Substitutions in a Nanobody Against Ribosomal Protein L30e

The target is L30e, a protein of the archaeal 50S ribosomal subunit. Its binding site spans helical surface, edges of a β-sheet and a loop, and mixes charged with nonpolar side chains. The binder is a 118-residue nanobody, numbered sequentially. All structures and binding outcomes here are computed predictions, with no measurements behind them.

Target sequence: MDEARALKVAVDTGKVIFGIRRTKMAANEKKARLLVVASNCPDVELKSFRGVKVHAFRGTNAELGAACGVPFSVSALAVLDPGESNILSL

Starting nanobody: EVQLQESGGGLVQAGGSLRLSCAASGSLSDDYIMGWYRQAPGKQREVVAVIASGGNTKYVDSVKGRFTISRDNAKNTVYLQMNSLKPEDTAVYYCNVRELDVDGVNEWGKGTLVTVSS

A model of the two together, with the target as the first chain:
Amino acid sequence: MDEARALKVAVDTGKVIFGIRRTKMAANEKKARLLVVASNCPDVELKSFRGVKVHAFRGTNAELGAACGVPFSVSALAVLDPGESNILSL
Amino acid sequence: EVQLQESGGGLVQAGGSLRLSCAASGSLSDDYIMGWYRQAPGKQREVVAVIASGGNTKYVDSVKGRFTISRDNAKNTVYLQMNSLKPEDTAVYYCNVRELDVDGVNEWGKGTLVTVSS
Repeated sequence: MDEARALKVAVDTGKVIFGIRRTKMAANEKKARLLVVASNCPDVELKSFRGVKVHAFRGTNAELGAACGVPFSVSALAVLDPGESNILSL
Repeated sequence: EVQLQESGGGLVQAGGSLRLSCAASGSLSDDYIMGWYRQAPGKQREVVAVIASGGNTKYVDSVKGRFTISRDNAKNTVYLQMNSLKPEDTAVYYCNVRELDVDGVNEWGKGTLVTVSS
């Protein structure tokens, strides 16, 4: 599965929340169905977060931001609604 | 509730220019991304240009140097200046606004057709 394409479709058709703080909030509120964490994410709690599936993105936060089509780097994101994507199969 | 109104599409000769406008009604949160996507027949919708509320922009490589996204914060309006247009730019152009908060909206315009003739 092409994780970059899955991310693009999830962002375009679903609900994706960007950023470490927002990702933690979504996960703690049990709204997140998947967390995606960049290789250089500084937050250790997210990398080992329990109760939600965590996917380690094989790229930097710059590459993760680019994959999502956003104009900023993304260290972590939460998928609340996969939309038409297969991102939950990662 | 946020509603988007697009304008500025149409038919133009290759090498020409168009300016798209998208106005958002209502109040936007402090954190959002707004901009333009396009979908050509038989292709997936792709990002063209977006601008974040903090001012950062992103363009797809095929339009860099030709298209410029800008915004008027007083009017909650983004513009896409499209110069040096090519037939491959032909697509339906969609405005999008995405509020970044958990309860934020993700709204799409109805699309405006841009046709570039050779």

At the start, Ile33 of the binder's CDR1 and Val50, Ala52, Asn56 and Lys58 of CDR2 gather around the target's Gly69–Phe72 loop. In CDR3, Arg98 meets target Val11, and Leu100 lies against target Phe18 and Phe72. The binder's Asp31 and Asp101 form salt bridges with target Arg22. Each variant is compared with its parent, the best design so far.

1. K58R is predicted to improve on the parent. The CDR2 lysine rests against target Gly69, Val70 and Pro71; arginine keeps those contacts and also reaches target Ala66. The charge is unchanged, so the gain probably comes from the longer reach and flat guanidinium group, which cover more surface. Arg58 is carried forward.

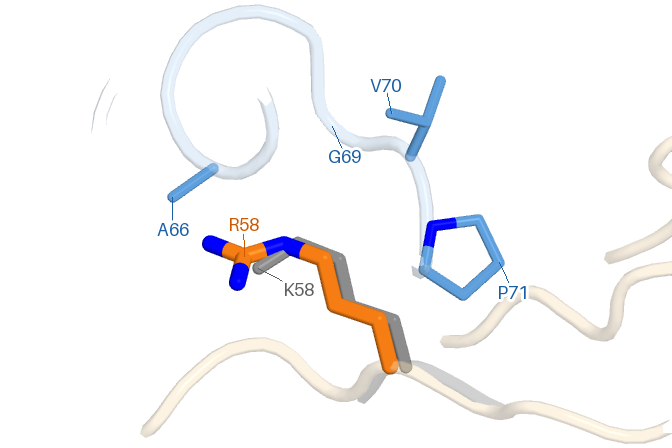
K58R, with the old side chain in gray, the new one in orange, and target Ala66, Gly69, Val70 and Pro71 in blue. Each close-up shows one of several predicted models, with close polar atoms joined by dashes; the discussion ignores those that don't recur across predictions.

2. By the calculation, D101G with D103V appears to compromise binding. In CDR3, Asp101 gives up its salt bridge to target Arg22, and glycine instead makes a backbone hydrogen bond to target Lys15. Position 103 has no lasting contact with either side chain. The visible change is at 101, but the effects cannot be separated. The parent stays.

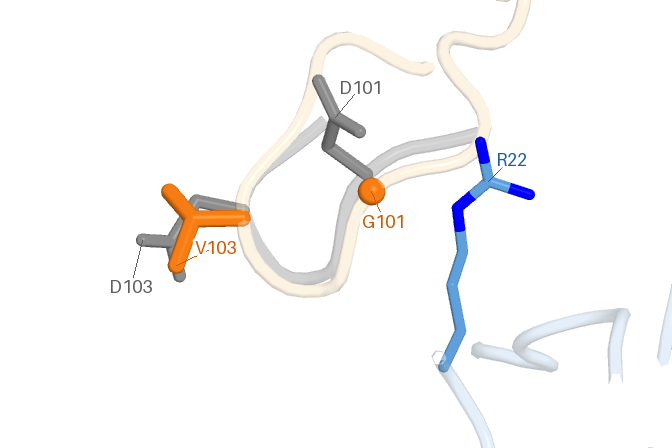
D101G and D103V, shown with target Arg22.

3. Once D101G and G104L are introduced, the predicted interaction weakens, and the binder has no reliable placement. In the parent, Asp101 pairs with target Arg22 and the Gly104 backbone bonds to target Lys15. Removing one side chain while adding a bulky one nearby may reshape CDR3. Both are discarded.

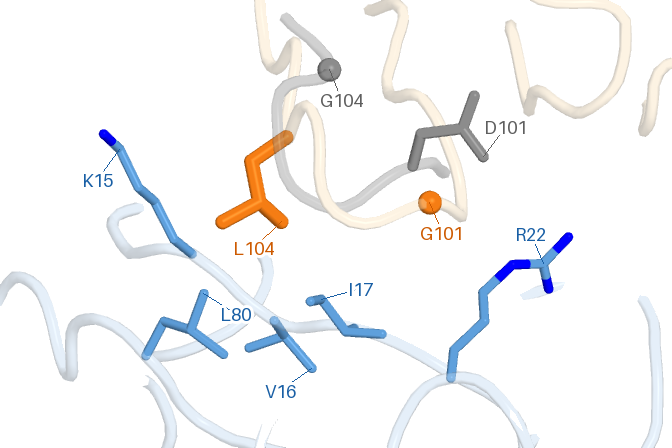
G104L and D101G near target Lys15, Val16, Ile17 and Arg22.

4. Carrying V50I and L100F, the modelled complex appears less stable than the parent's. Ile50 in CDR2 touches target Pro71 as valine does, and Phe100 adds target Arg22 to leucine's partners, Phe18 and Phe72. The binder's Asn56 gains a hydrogen bond to the Pro71 backbone, while its Val102 leaves target Ile17. The larger side chains may shift the fit, though the contacts offer no clear explanation. Neither is kept.

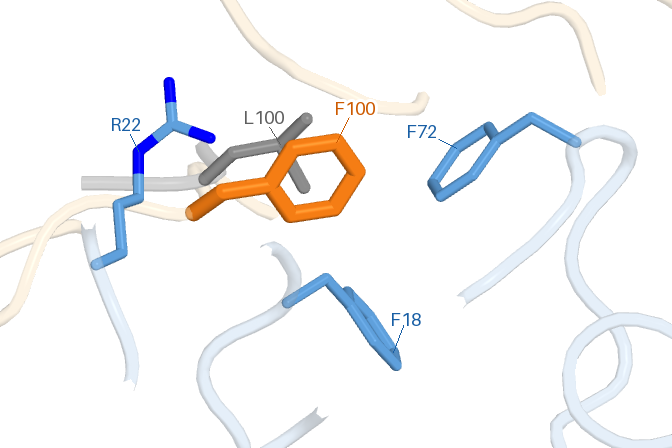
L100F beside target Phe18, Arg22 and Phe72.

5. R58D with V102S renders the binder far less sticky in the prediction, leaving its position uncertain. Aspartate shortens the side chain lying over the target's Pro71 loop and reverses its charge. Serine replaces the CDR3 valine, which bonds through its backbone to target Lys15 and touches Ile17. Either loss of nonpolar surface could matter, and the parent stands.

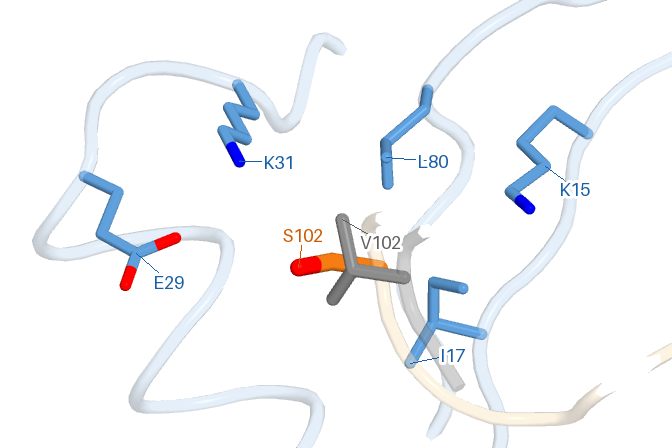
V102S with target Lys15, Ile17, Lys31 and Leu80.

6. R98K with N106P is expected to weaken binding greatly, and no dependable complex emerges. The parent's Arg98 lies against target Val11 and bonds to its backbone, while Asn106, also in CDR3, only grazes target Val11, Asp12 and Gly14. Proline restricts the backbone and lacks an amide hydrogen, which could distort the loop, but neither substitution is tested alone. The pair is dropped.

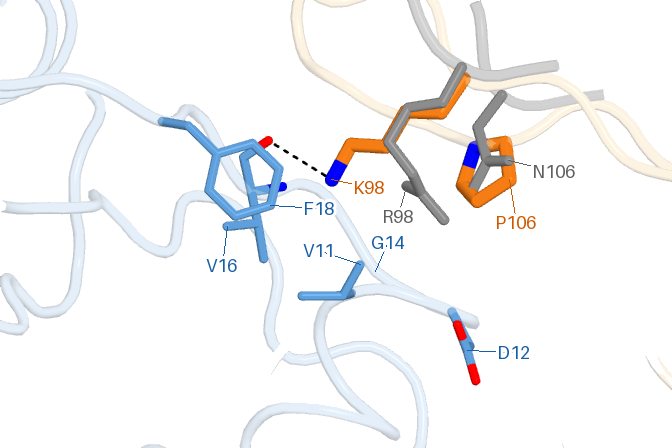
R98K and N106P near target Val11, Asp12 and Gly14.

7. R98W with V102L marks a large predicted regression, without a trustworthy binding arrangement. Tryptophan puts a rigid, uncharged ring where flexible arginine reaches the backbone of target Val11. Leucine extends the side chain beside target Ile17. Crowding at either place is plausible, and the parent remains.

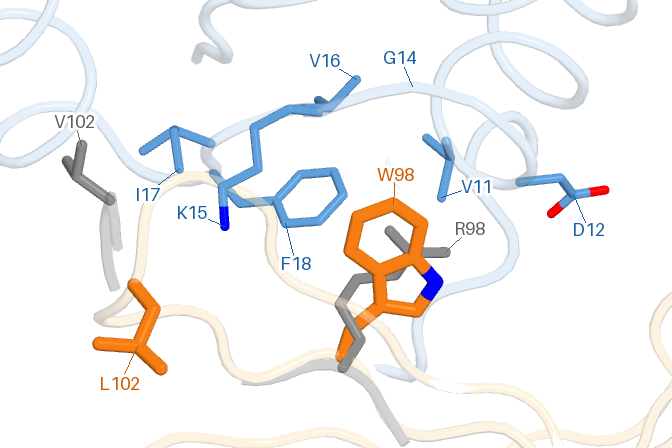
R98W and V102L laid onto the earlier design's pose, with target Val11, Asp12, Lys15 and Ile17.

8. In the model, D101Y with V102Y appears to impair binding. Tyr101 only brushes target Ile17, in place of aspartate's salt bridge to Arg22. Tyr102 leaves target Lys15 and Ile17, hydrogen bonding to Lys31 and lying against it and Leu80. The binder's Arg98 also loses its packing on target Val11. The new contacts seem not to repay the old, and both tyrosines are discarded.

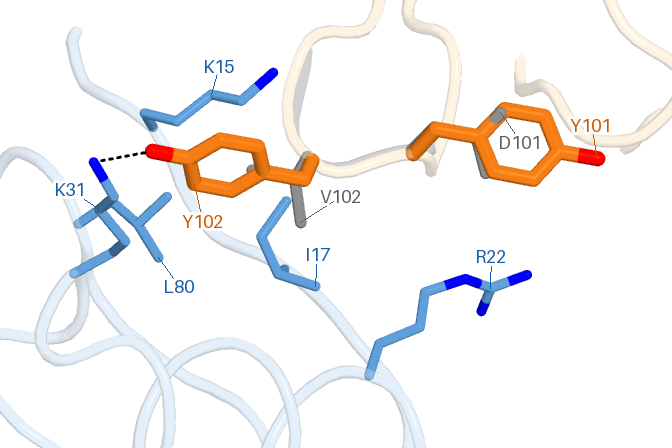
V102Y and D101Y among target Ile17, Arg22, Lys31 and Leu80.

9. With R58S and L100I in place, the computed interaction weakens sharply and has no well-defined geometry. Serine is much shorter than the arginine spanning target Ala66 and the Pro71 loop. Isoleucine branches closer to the backbone than leucine and may sit poorly against target Phe18 and Phe72. Either could be responsible; neither is retained.

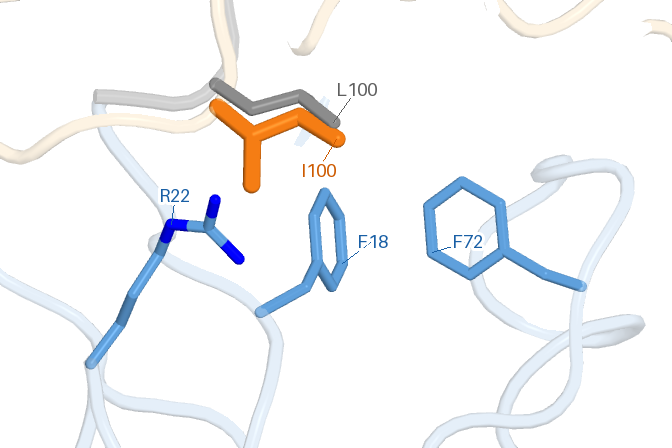
L100I beside target Phe18, Arg22 and Phe72.

10. Carrying R98K and D103V, the complex is predicted to be more stable than the parent's. Lys98 still touches target Val11 but loses the bond to its backbone. The binder's Asn106 now bonds to the backbones of target Val11 and Asp12, and its Glu99 gains a backbone bond to target Lys15. Position 103 still has no lasting contact, and Asp101 loses its salt bridge to target Arg22. CDR3 seems to resettle, perhaps because lysine leaves room for Asn106. Both substitutions are carried forward, suggesting that their earlier partners, D101G and N106P, contributed to those losses.

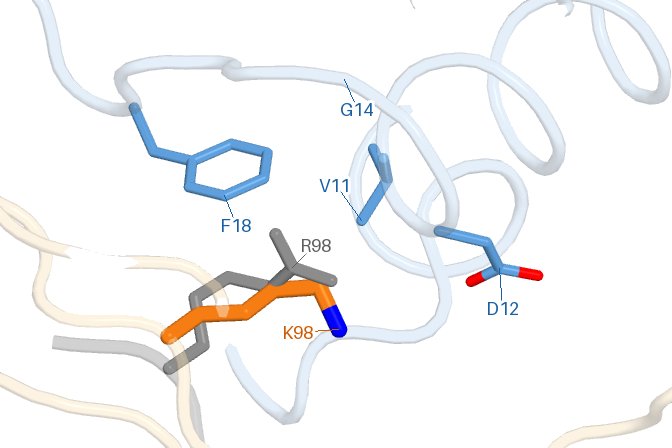
R98K with target Val11, Asp12, Gly14 and Phe18.

11. D101G alone makes the binder far less sticky in the calculation. Asp101 now has a backbone bond to target Lys15, whereas glycine merely skims target Ile17 and Arg22. The binder's Glu99 and Gly104 lose their backbone bonds to Lys15 too. Since the parent already lacks the Asp101 salt bridge, the likely cost is glycine's flexibility, which may loosen the whole loop. Asp101 stays.

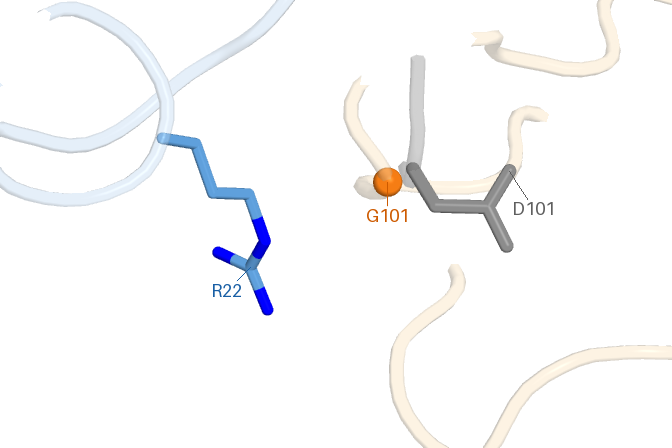
D101G shown with target Arg22.

12. The expectation for E99Y is much weaker binding. Glu99 in CDR3 bonds to target Lys15 through its backbone, while tyrosine makes no sustained contact. The binder's Asp101 and Gly104 also lose their bonds to Lys15, and its Asp31 loses packing against target Arg22. These indirect losses suggest that glutamate supports the loop's shape. It is retained.

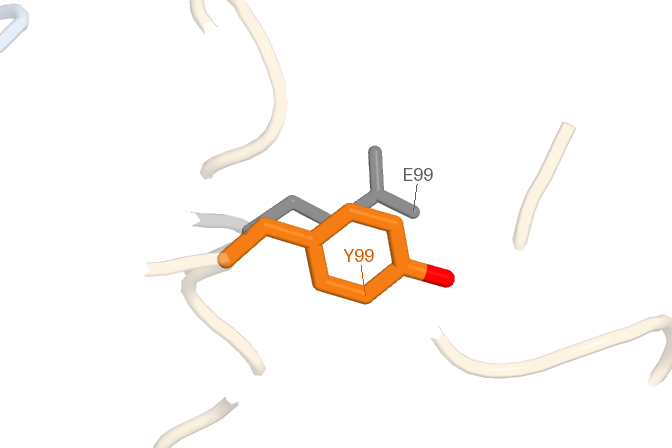
E99Y, with no target residue close enough to be drawn.

13. N56K with G104A is a predicted step back from the parent. In CDR2, lysine keeps only a glancing contact with target Pro71, where asparagine sits closely. Ala104 trades glycine's backbone bond to target Lys15 for packing against Lys15 and Ile17. The binder's Leu100 gains a backbone bond to target Arg22, but Glu99 and Asp101 lose theirs to Lys15. Looser contact in either loop could explain the result, and the parent stays.

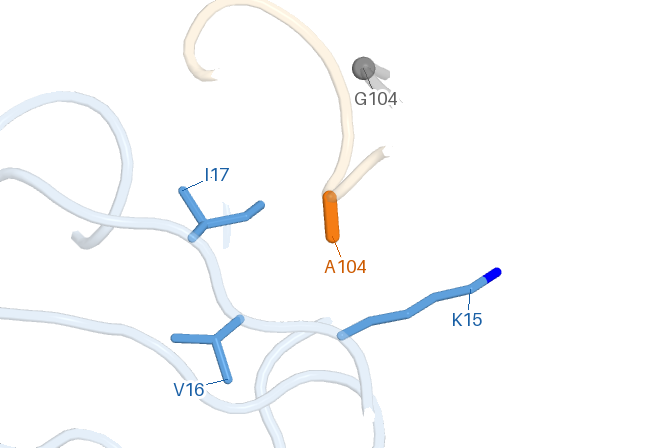
G104A, with the old binder laid onto the new pose, beside target Lys15, Val16 and Ile17.

14. According to the model, R58T with N106H compromises binding severely and leaves no credible placement. Threonine lacks arginine's reach over target Ala66 and the Pro71 loop. Histidine substitutes a ring for the amide that bonds to the backbones of target Val11 and Asp12. Both changes disturb established contacts, so the loss cannot be assigned to one. Neither is kept.

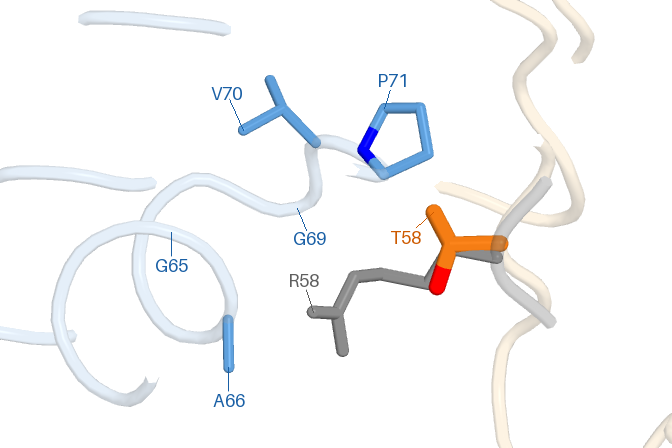
R58T near target Ala66, Gly69, Val70 and Pro71.

15. Once N56S and G104V are introduced, the predicted interaction strengthens. Ser56 preserves the contact with target Pro71. Val104 exchanges the bond to target Lys15 for a backbone-to-backbone bond with Val16 and rests against Phe18. The binder's Tyr37 now touches target Asp12, Lys98 forms a salt bridge with it, and Leu100 gains a backbone bond to target Arg22. The binder's Asp31 loses Arg22, and its Arg45 loses a bond to target Lys8. Valine favors an extended backbone more than alanine or leucine does, which may suit the target's strand, though no variant isolates it. Both substitutions are carried forward.

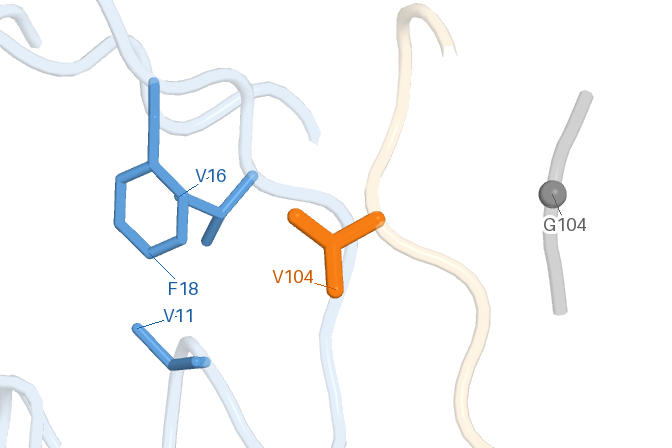
G104V, with the old binder laid onto the new pose, beside target Val11, Val16 and Phe18.

16. Carrying I33L and L100K, the modelled complex appears far less stable, with no settled orientation. The parent's Ile33 covers target Val70, Pro71 and Phe72, and Leu100 lies against Phe18 and Phe72. Lysine brings a charge to this aromatic patch, near the like-charged target Arg22. That seems the likelier problem, although the altered branching at 33 may contribute. The parent remains.

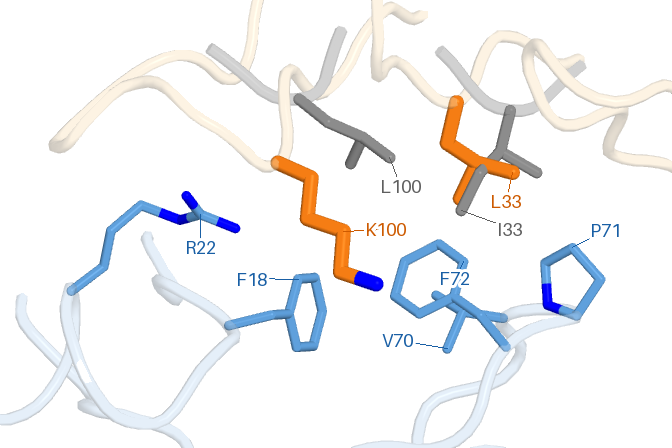
L100K and I33L with target Phe18, Arg22, Val70, Pro71 and Phe72.

17. N106Y leaves the binder far less sticky by prediction, and its placement becomes unreliable. Asn106 bonds to the backbones of target Val11 and Asp12 and sits against Asp12. Tyrosine is probably too large and cannot reproduce the amide's bonding, a reading consistent with the proline and histidine variants. Asn106 stays.

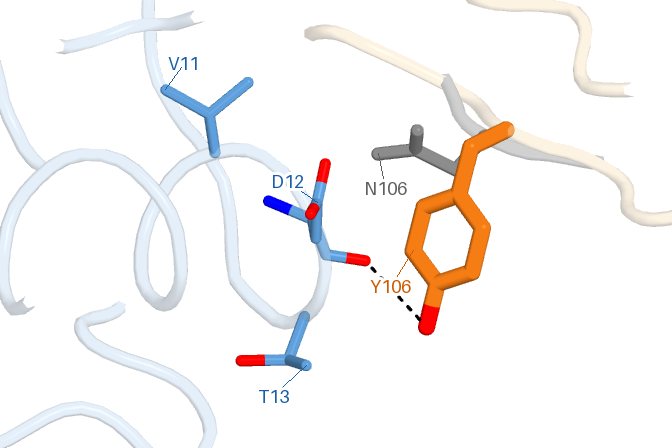
N106Y beside target Val11, Asp12 and Thr13.

18. Y32N with V102F is expected to strengthen binding. Position 32 in CDR1 makes no lasting target contact before or after. Phe102 keeps valine's contact with target Ile17 and extends to Arg22 and Met25. Its ring plausibly covers more nonpolar surface, though an indirect effect of Asn32 cannot be excluded. The earlier leucine and tyrosine had other partners and another parent, so they are not direct comparisons. Both substitutions are kept.

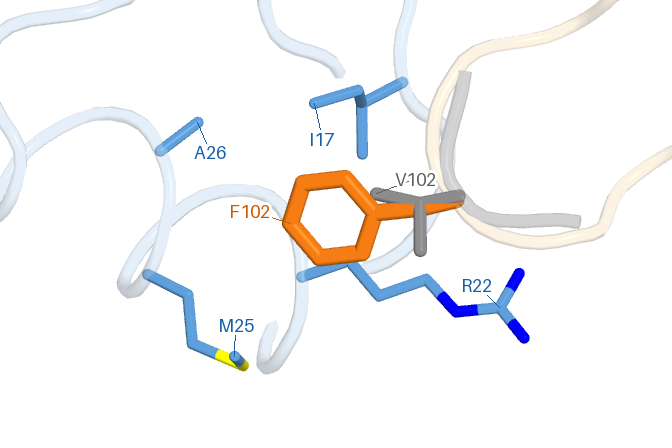
V102F among target Ile17, Arg22, Met25 and Ala26.

This last variant is the best design overall. It carries Y32N, N56S, K58R, R98K, V102F, D103V and G104V, has a confidently modelled interface, and is predicted to bind far better than the starting nanobody.

Final nanobody: EVQLQESGGGLVQAGGSLRLSCAASGSLSDDNIMGWYRQAPGKQREVVAVIASGGSTRYVDSVKGRFTISRDNAKNTVYLQMNSLKPEDTAVYYCNVKELDFVVVNEWGKGTLVTVSS

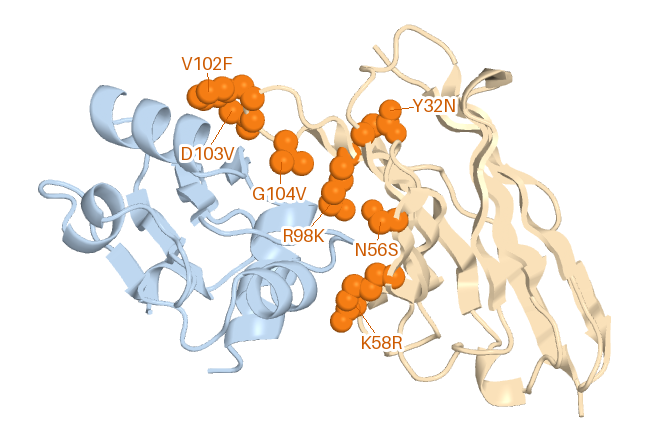
The final complex, with the target in pale blue, the binder in pale orange and the side chains that differ from the start as orange spheres.

For this target, the predictions favor close coverage of the Val70–Phe72 loop, supplied by the binder's nonpolar Ile33 and Val50, small Ser56, and long Arg58, which also reaches target Ala66. Along the target's Lys15–Phe18 strand and the neighboring Arg22 and Met25, they favor nonpolar CDR3 side chains: leucine at 100, phenylalanine at 102, and valine at 103 and 104, with backbone pairing to target Val16. At target Val11 and Asp12, they favor a positive lysine at 98 and a compact amide at 106, flanked by framework Tyr37 and Trp108. Framework Gln44 adds a hydrogen bond to target Arg5.

The clearest things to avoid, each tested alone, are glycine at 101 and tyrosine at 99 or 106; the predictions favor keeping Asp101 and Glu99, probably for the shape of CDR3. Short side chains at 58, tryptophan at 98 and replacements for Leu100 are also disfavored, though that evidence comes only from paired substitutions.